# Reading substitutions in a nanobody against a Bacteroides LytTR-type protein

The target was an HTH LytTR-type domain-containing protein from Bacteroides, possibly just one domain of it.

Target sequence: MNNQNINIEHCDQTQITQNQESIFLYTTITGSLQLIHLEEIGYFRYNSKSKLWEAMLSNKHTLILKRNTNSQKILSLHPYLLQISQSYIINISYLASIEDNNCVLLPPFNDAELLQVSKSFMKKLKEKYPCL

Starting nanobody (VHH) sequence: EVQLVESGGGVVQPGGSLRLSCAASGFTFSKYFISWVRQAPGKGPEWVSRIFPRDGLAYYADSVKGRFTISRDNSKNTLYLQMNSLRPEDTALYYCARWNPEKLRIDSSSQGTLVTVSS

The site on the target combined helical residues (including Glu39, Ile92, Ser93 and Tyr94), strand residues such as Ala96, and loop residues (including Tyr80, Leu95, Leu106, Pro107, Tyr129, Cys131 and Leu132). Numbering is sequential along each chain, with no antibody scheme.

All structures and changes in binding were computed, not measured. Each mutant was built from and compared with the reference, meaning the best design up to that point. The first reference was the starting nanobody, which had no reliable modelled placement on the target.

## 1. Phe33→Tyr

The Phe33→Tyr mutant was predicted to bind less avidly than the reference. The substitution added a hydroxyl to an aromatic ring at the end of the binder's CDR1. Neither version docked convincingly, so contacts could not explain the loss. Phe33 stayed.

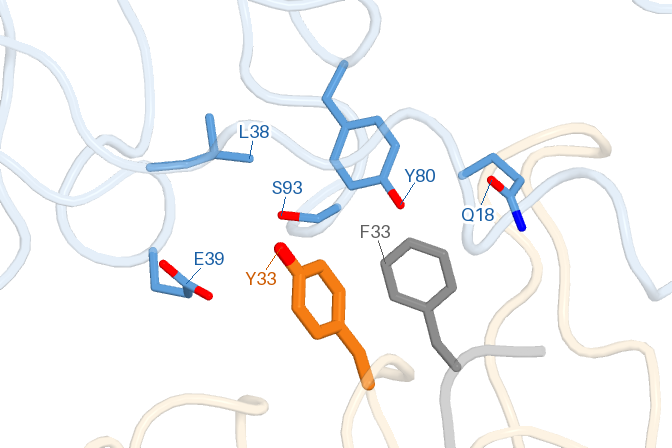
Phe33→Tyr near target Tyr80 and Ser93, with the old side chain gray, the new one orange and target residues blue. The close-ups each come from a single predicted structure, whose polar contacts are dashed; the text counts only contacts that most of the models share.

## 2. Trp99→Gly

Trp99→Gly was computed to be affinity-reducing. Again there was no dependable complex to inspect. Removing a large ring at the start of CDR3 might have cost packing surface or loosened the loop, and Trp99 was retained.

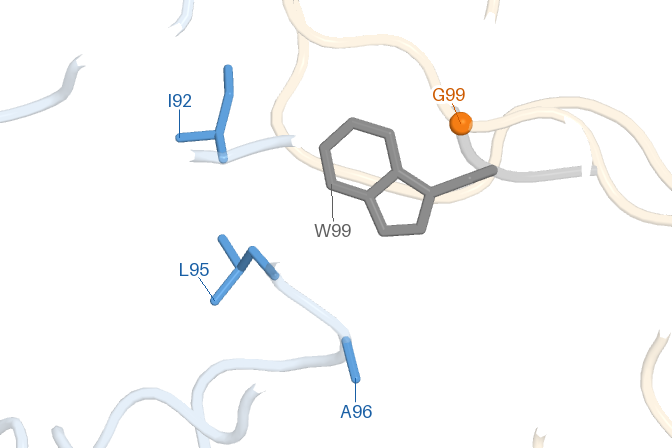
Trp99→Gly with target Ile92, Leu95 and Ala96.

## 3. Asp55→Gln

With Asp55→Gln, predicted affinity rose. The nanobody now took up a well-defined position, although Gln55, in CDR2, made no persistent contact with the target. Removing a negative charge may have helped indirectly, but the contacts offered no explanation. This mutant became the reference.

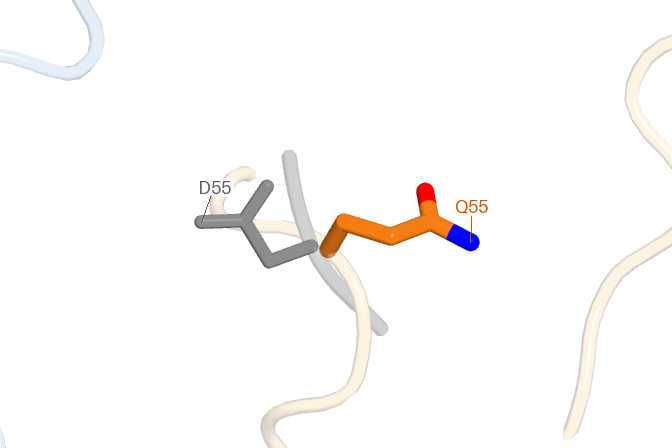
Asp55→Gln, with the old binder laid onto the new pose and no target residue near enough to draw.

## 4. Lys31→Asp + Pro101→Ile + Arg105→Thr

For Lys31→Asp + Pro101→Ile + Arg105→Thr, the computed verdict on binding was impairment. In the reference, binder Pro101 rested against target Tyr80, Arg105 grazed target Cys131 and Leu132, and Lys31 had no lasting partner. The mutant could not be placed reliably. Either the more negative charge or the loss of a loop-stiffening proline could have been responsible, and none of the substitutions was kept.

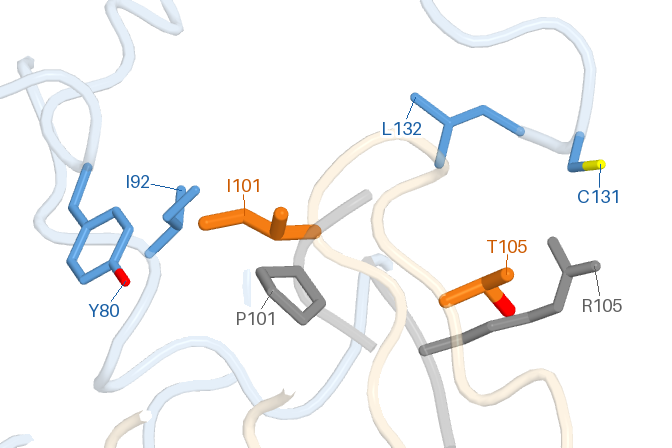
Pro101→Ile and Arg105→Thr with target Tyr80, Ile92, Cys131 and Leu132.

## 5. Phe52→Glu

The Phe52→Glu mutant was expected to bind far more avidly than the reference. Phe52, in CDR2, had lain against target Glu39 and Tyr94, whereas Glu52 met target Tyr80 and hydrogen-bonded to Ser93. New hydrogen bonds also joined binder Arg50 to the backbone of target Ile92, and binder Tyr59 to target Ser93.

The change of partners suggested that the nanobody had reseated itself, so the gain may have owed more to the new arrangement than to the carboxylate alone. This became the reference.

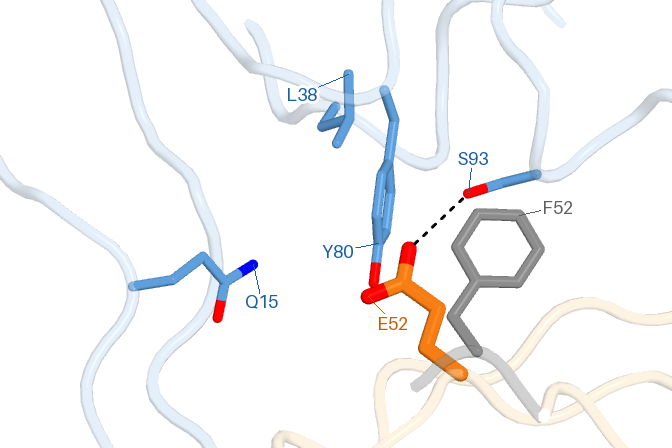
Phe52→Glu with target Leu38, Tyr80 and Ser93, the old binder laid onto the new pose.

## 6. Glu52→Phe + Gln55→Ser + Asn100→Asp

Glu52→Phe + Gln55→Ser + Asn100→Asp was predicted to be strongly affinity-reducing. It removed the glutamate that had bonded to target Ser93, and no trustworthy complex remained. Binder Gln55 had only brushed target Ile16 and Asn19, and Asn100 had made no consistent contact. The damage could not be assigned to any one substitution, and the reference stood.

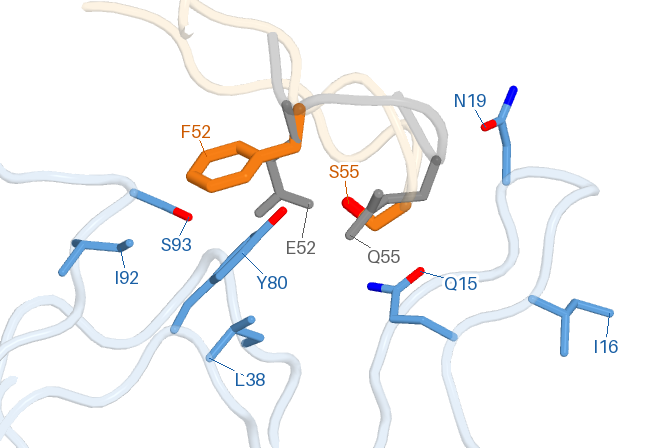
Glu52→Phe and Gln55→Ser laid onto the earlier pose, with target Ile16, Asn19, Tyr80 and Ser93.

## 7. Ile34→Met + Glu52→Phe + Pro101→Val

With Ile34→Met + Glu52→Phe + Pro101→Val, modelled affinity rose. Phe52 gave up the glutamate's hydrogen bond but sat against target Tyr80 and Ser93, instead of returning to its earlier partners. Val101 lightly touched target Ile92 as well as Tyr129, which Pro101 had skimmed. Met34, like Ile34, had no regular target contact. Elsewhere, binder Leu104 gained packing against target Ile92, while Arg50 lost its bond to that residue's backbone.

Glutamate was evidently not required at position 52. Replacing proline may have let CDR3 settle onto the hydrophobic surface, or methionine may have adjusted the nanobody's core, but neither was tested alone. All three substitutions went into the new reference.

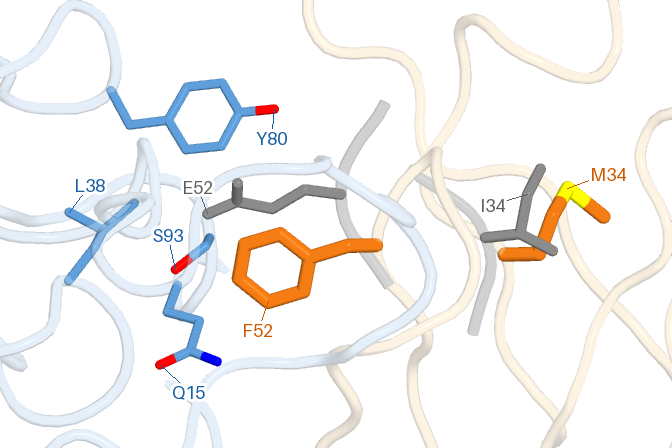
Glu52→Phe and Ile34→Met with target Leu38, Tyr80 and Ser93.

## 8. Arg105→Gly

When Arg105→Gly was introduced, the predicted result was severely impaired binding. Arg105, in CDR3, had hydrogen-bonded to the backbone of target Cys131, and glycine kept no stable contact. The loop probably lost a tether to the end of the target chain and may also have become floppier. Arg105 stayed.

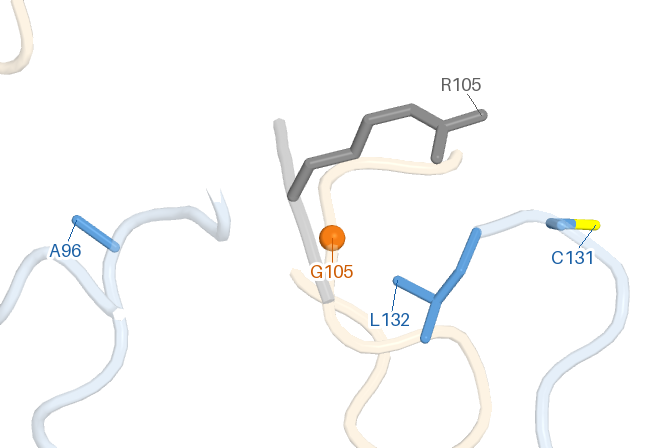
Arg105→Gly with target Ala96, Cys131 and Leu132.

## 9. Gln55→Pro + Tyr59→His + Trp99→Met

The Gln55→Pro + Tyr59→His + Trp99→Met mutant was predicted to bind far less avidly. Binder Tyr59 had packed against target Glu39, Ser93 and Tyr94 and hydrogen-bonded to Ser93. Trp99 had covered target Leu95 and bonded to the backbone of Leu95 and Ala96, while Gln55 had no fixed partner.

The mutant lacked a credible binding mode and was dropped. Shrinking both aromatic residues was a plausible cause, though proline could also have distorted CDR2.

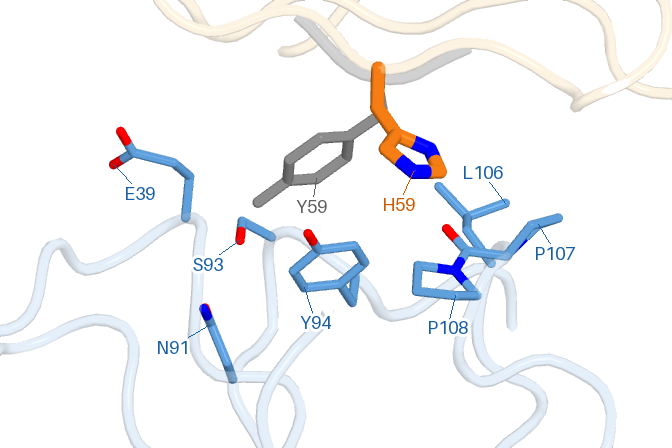
Tyr59→His laid onto the earlier pose, with target Glu39, Ser93 and Tyr94.

## 10. Leu57→Lys

Leu57→Lys was computed to be sharply affinity-reducing. Leu57, in CDR2, had leaned on target Glu39. Lysine preserved that packing and added a salt bridge to Glu39, so the contacts did not account for the result. Perhaps the ion pair failed to repay the cost of desolvating and immobilizing lysine. Leu57 was retained.

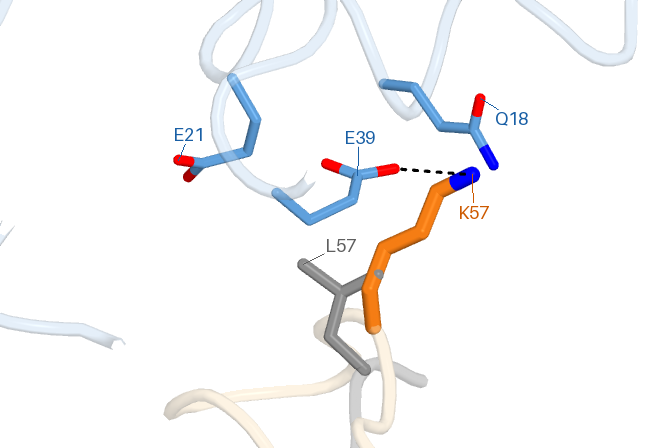
Leu57→Lys with target Gln18, Glu21 and Glu39.

## 11. Arg50→Lys + Gln55→His + Tyr59→Met

With Arg50→Lys + Gln55→His + Tyr59→Met, predicted affinity fell. Lys50 preserved the hydrogen bonds from Arg50 to the backbone of target Ser93 and Leu95, but packed against Ser93 instead of Leu106. Met59 still met target Ser93 and Tyr94, without tyrosine's hydrogen bond or its contact with Glu39. Position 55 remained unengaged.

Binder Phe52 and Glu102 picked up target Leu38 and Gln13, respectively, while Arg105 lost its bond to target Cys131. The gains apparently did not cover the losses, and the reference was unchanged.

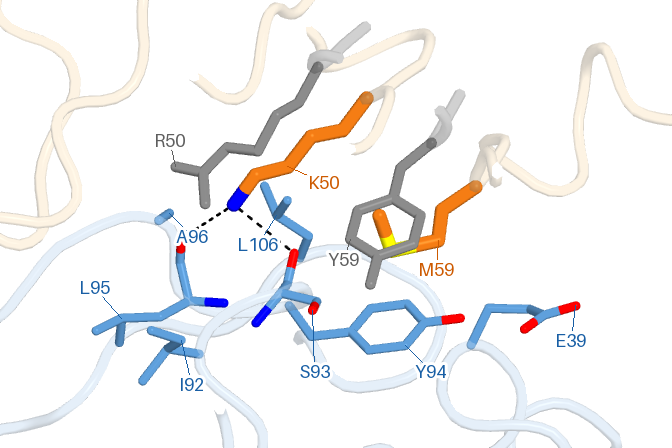
Arg50→Lys and Tyr59→Met with target Glu39, Ser93, Tyr94, Leu95 and Leu106.

## 12. Phe33→Leu + Gly56→Val + Lys103→Glu

For Phe33→Leu + Gly56→Val + Lys103→Glu, the modelled verdict was a large impairment. Binder Phe33 had contacted target Tyr80 and Ser93, and Lys103 had lain along target Cys131. Gly56 had no steady partner, but valine could have strained its turn. The lost ring and reversed charge were also suspects. The mutant found no clear docking position and was set aside.

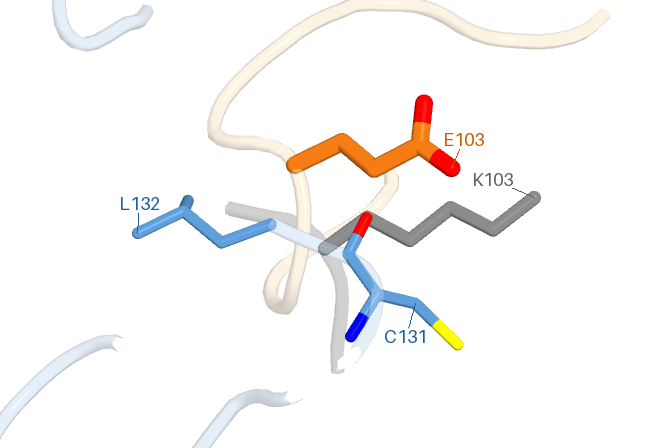
Lys103→Glu laid onto the earlier pose, with target Cys131 and Leu132.

## 13. Gly56→Leu + Tyr59→Arg + Leu104→Pro

The Gly56→Leu + Tyr59→Arg + Leu104→Pro mutant was expected to bind much less avidly. Binder Leu104 had nestled among target Ile92, Leu95, Tyr129 and Leu132, a hydrophobic patch that proline would probably fill poorly. The mutant also lacked the Tyr59 ring beside target Ser93 and the flexibility of Gly56, so the causes were inseparable. Its placement was uncertain, and it was not kept.

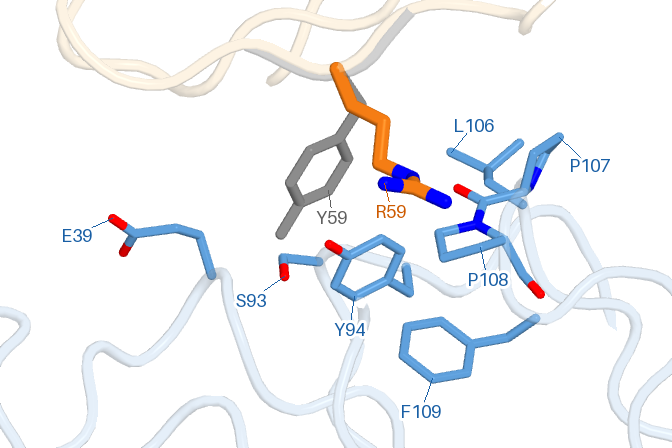
Tyr59→Arg laid onto the earlier pose, with target Glu39, Ser93 and Tyr94.

## 14. Trp99→Ile + Lys103→Phe + Leu104→Trp

Trp99→Ile + Lys103→Phe + Leu104→Trp was predicted to be heavily affinity-reducing. These CDR3 positions had engaged target Leu95, Cys131 and the patch around Ile92, and the mutant no longer docked reliably. All the replacements were hydrophobic, which suggested that shape and hydrogen bonding mattered beyond greasiness. The reference stood.

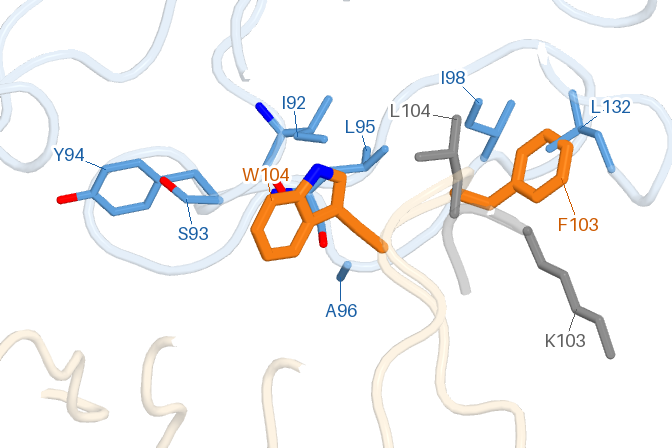
Leu104→Trp and Lys103→Phe laid onto the earlier pose, with target Ile92, Leu95 and Leu132.

## 15. Trp99→Glu

With Trp99→Glu, computed affinity fell steeply. Tryptophan's packing against target Leu95 and its bonds to the backbone there gave way to a poorly defined complex. A carboxylate would likely suit neither a leucine surface nor nearby backbone carbonyls. As with glycine earlier, losing the indole seemed costly, and Trp99 stayed.

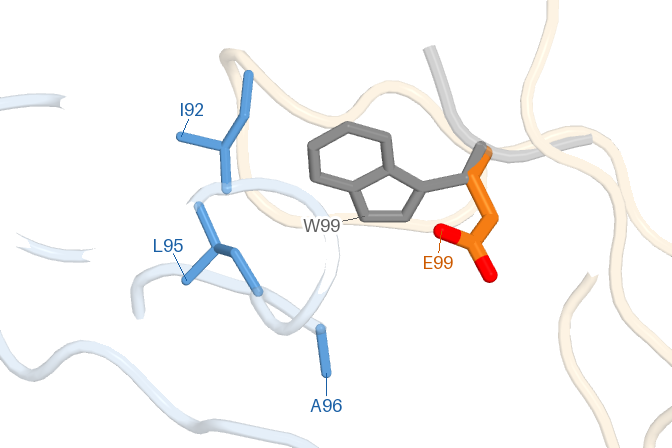
Trp99→Glu laid onto the earlier pose, with target Ile92, Leu95 and Ala96.

## What the target wanted from a binder

The best design was mutant 7, predicted to bind far better than the start. It carried Ile34→Met + Asp55→Gln + Pro101→Val, with position 52 back at phenylalanine.

Final sequence: EVQLVESGGGVVQPGGSLRLSCAASGFTFSKYFMSWVRQAPGKGPEWVSRIFPRQGLAYYADSVKGRFTISRDNSKNTLYLQMNSLRPEDTALYYCARWNVEKLRIDSSSQGTLVTVSS

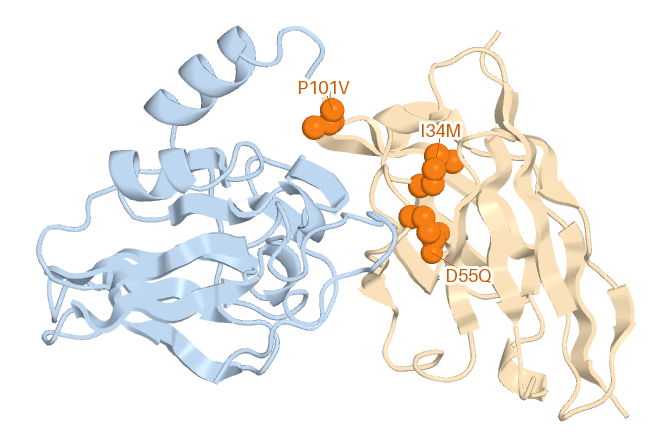
The final complex, with the target pale blue, the binder pale orange and side chains that differ from the start as orange spheres.

None of the retained substitutions made more than light contact, so they presumably helped position the rest of the interface. The predictions favored aromatic binder residues around target Ser93: Phe33 and Phe52 toward Tyr80, and the hydrogen-bonding Tyr59 toward Tyr94. They also favored binder Trp99 over target Leu95, Leu104 in the neighboring hydrophobic patch, and Leu57 beside target Glu39. Binder Arg50 and Arg105 bonded to the target backbone, while Trp47 lay against target Leu106 and Pro107, and Lys103 against target Cys131.

Single substitutions gave the clearest predictions of what to avoid: glycine or glutamate at binder position 99, glycine at 105, lysine at 57 despite its salt bridge and, in the starting background, tyrosine at 33. Support for keeping Arg50, Gly56, Tyr59, Lys103 and Leu104 was less direct, because they were only changed in combination.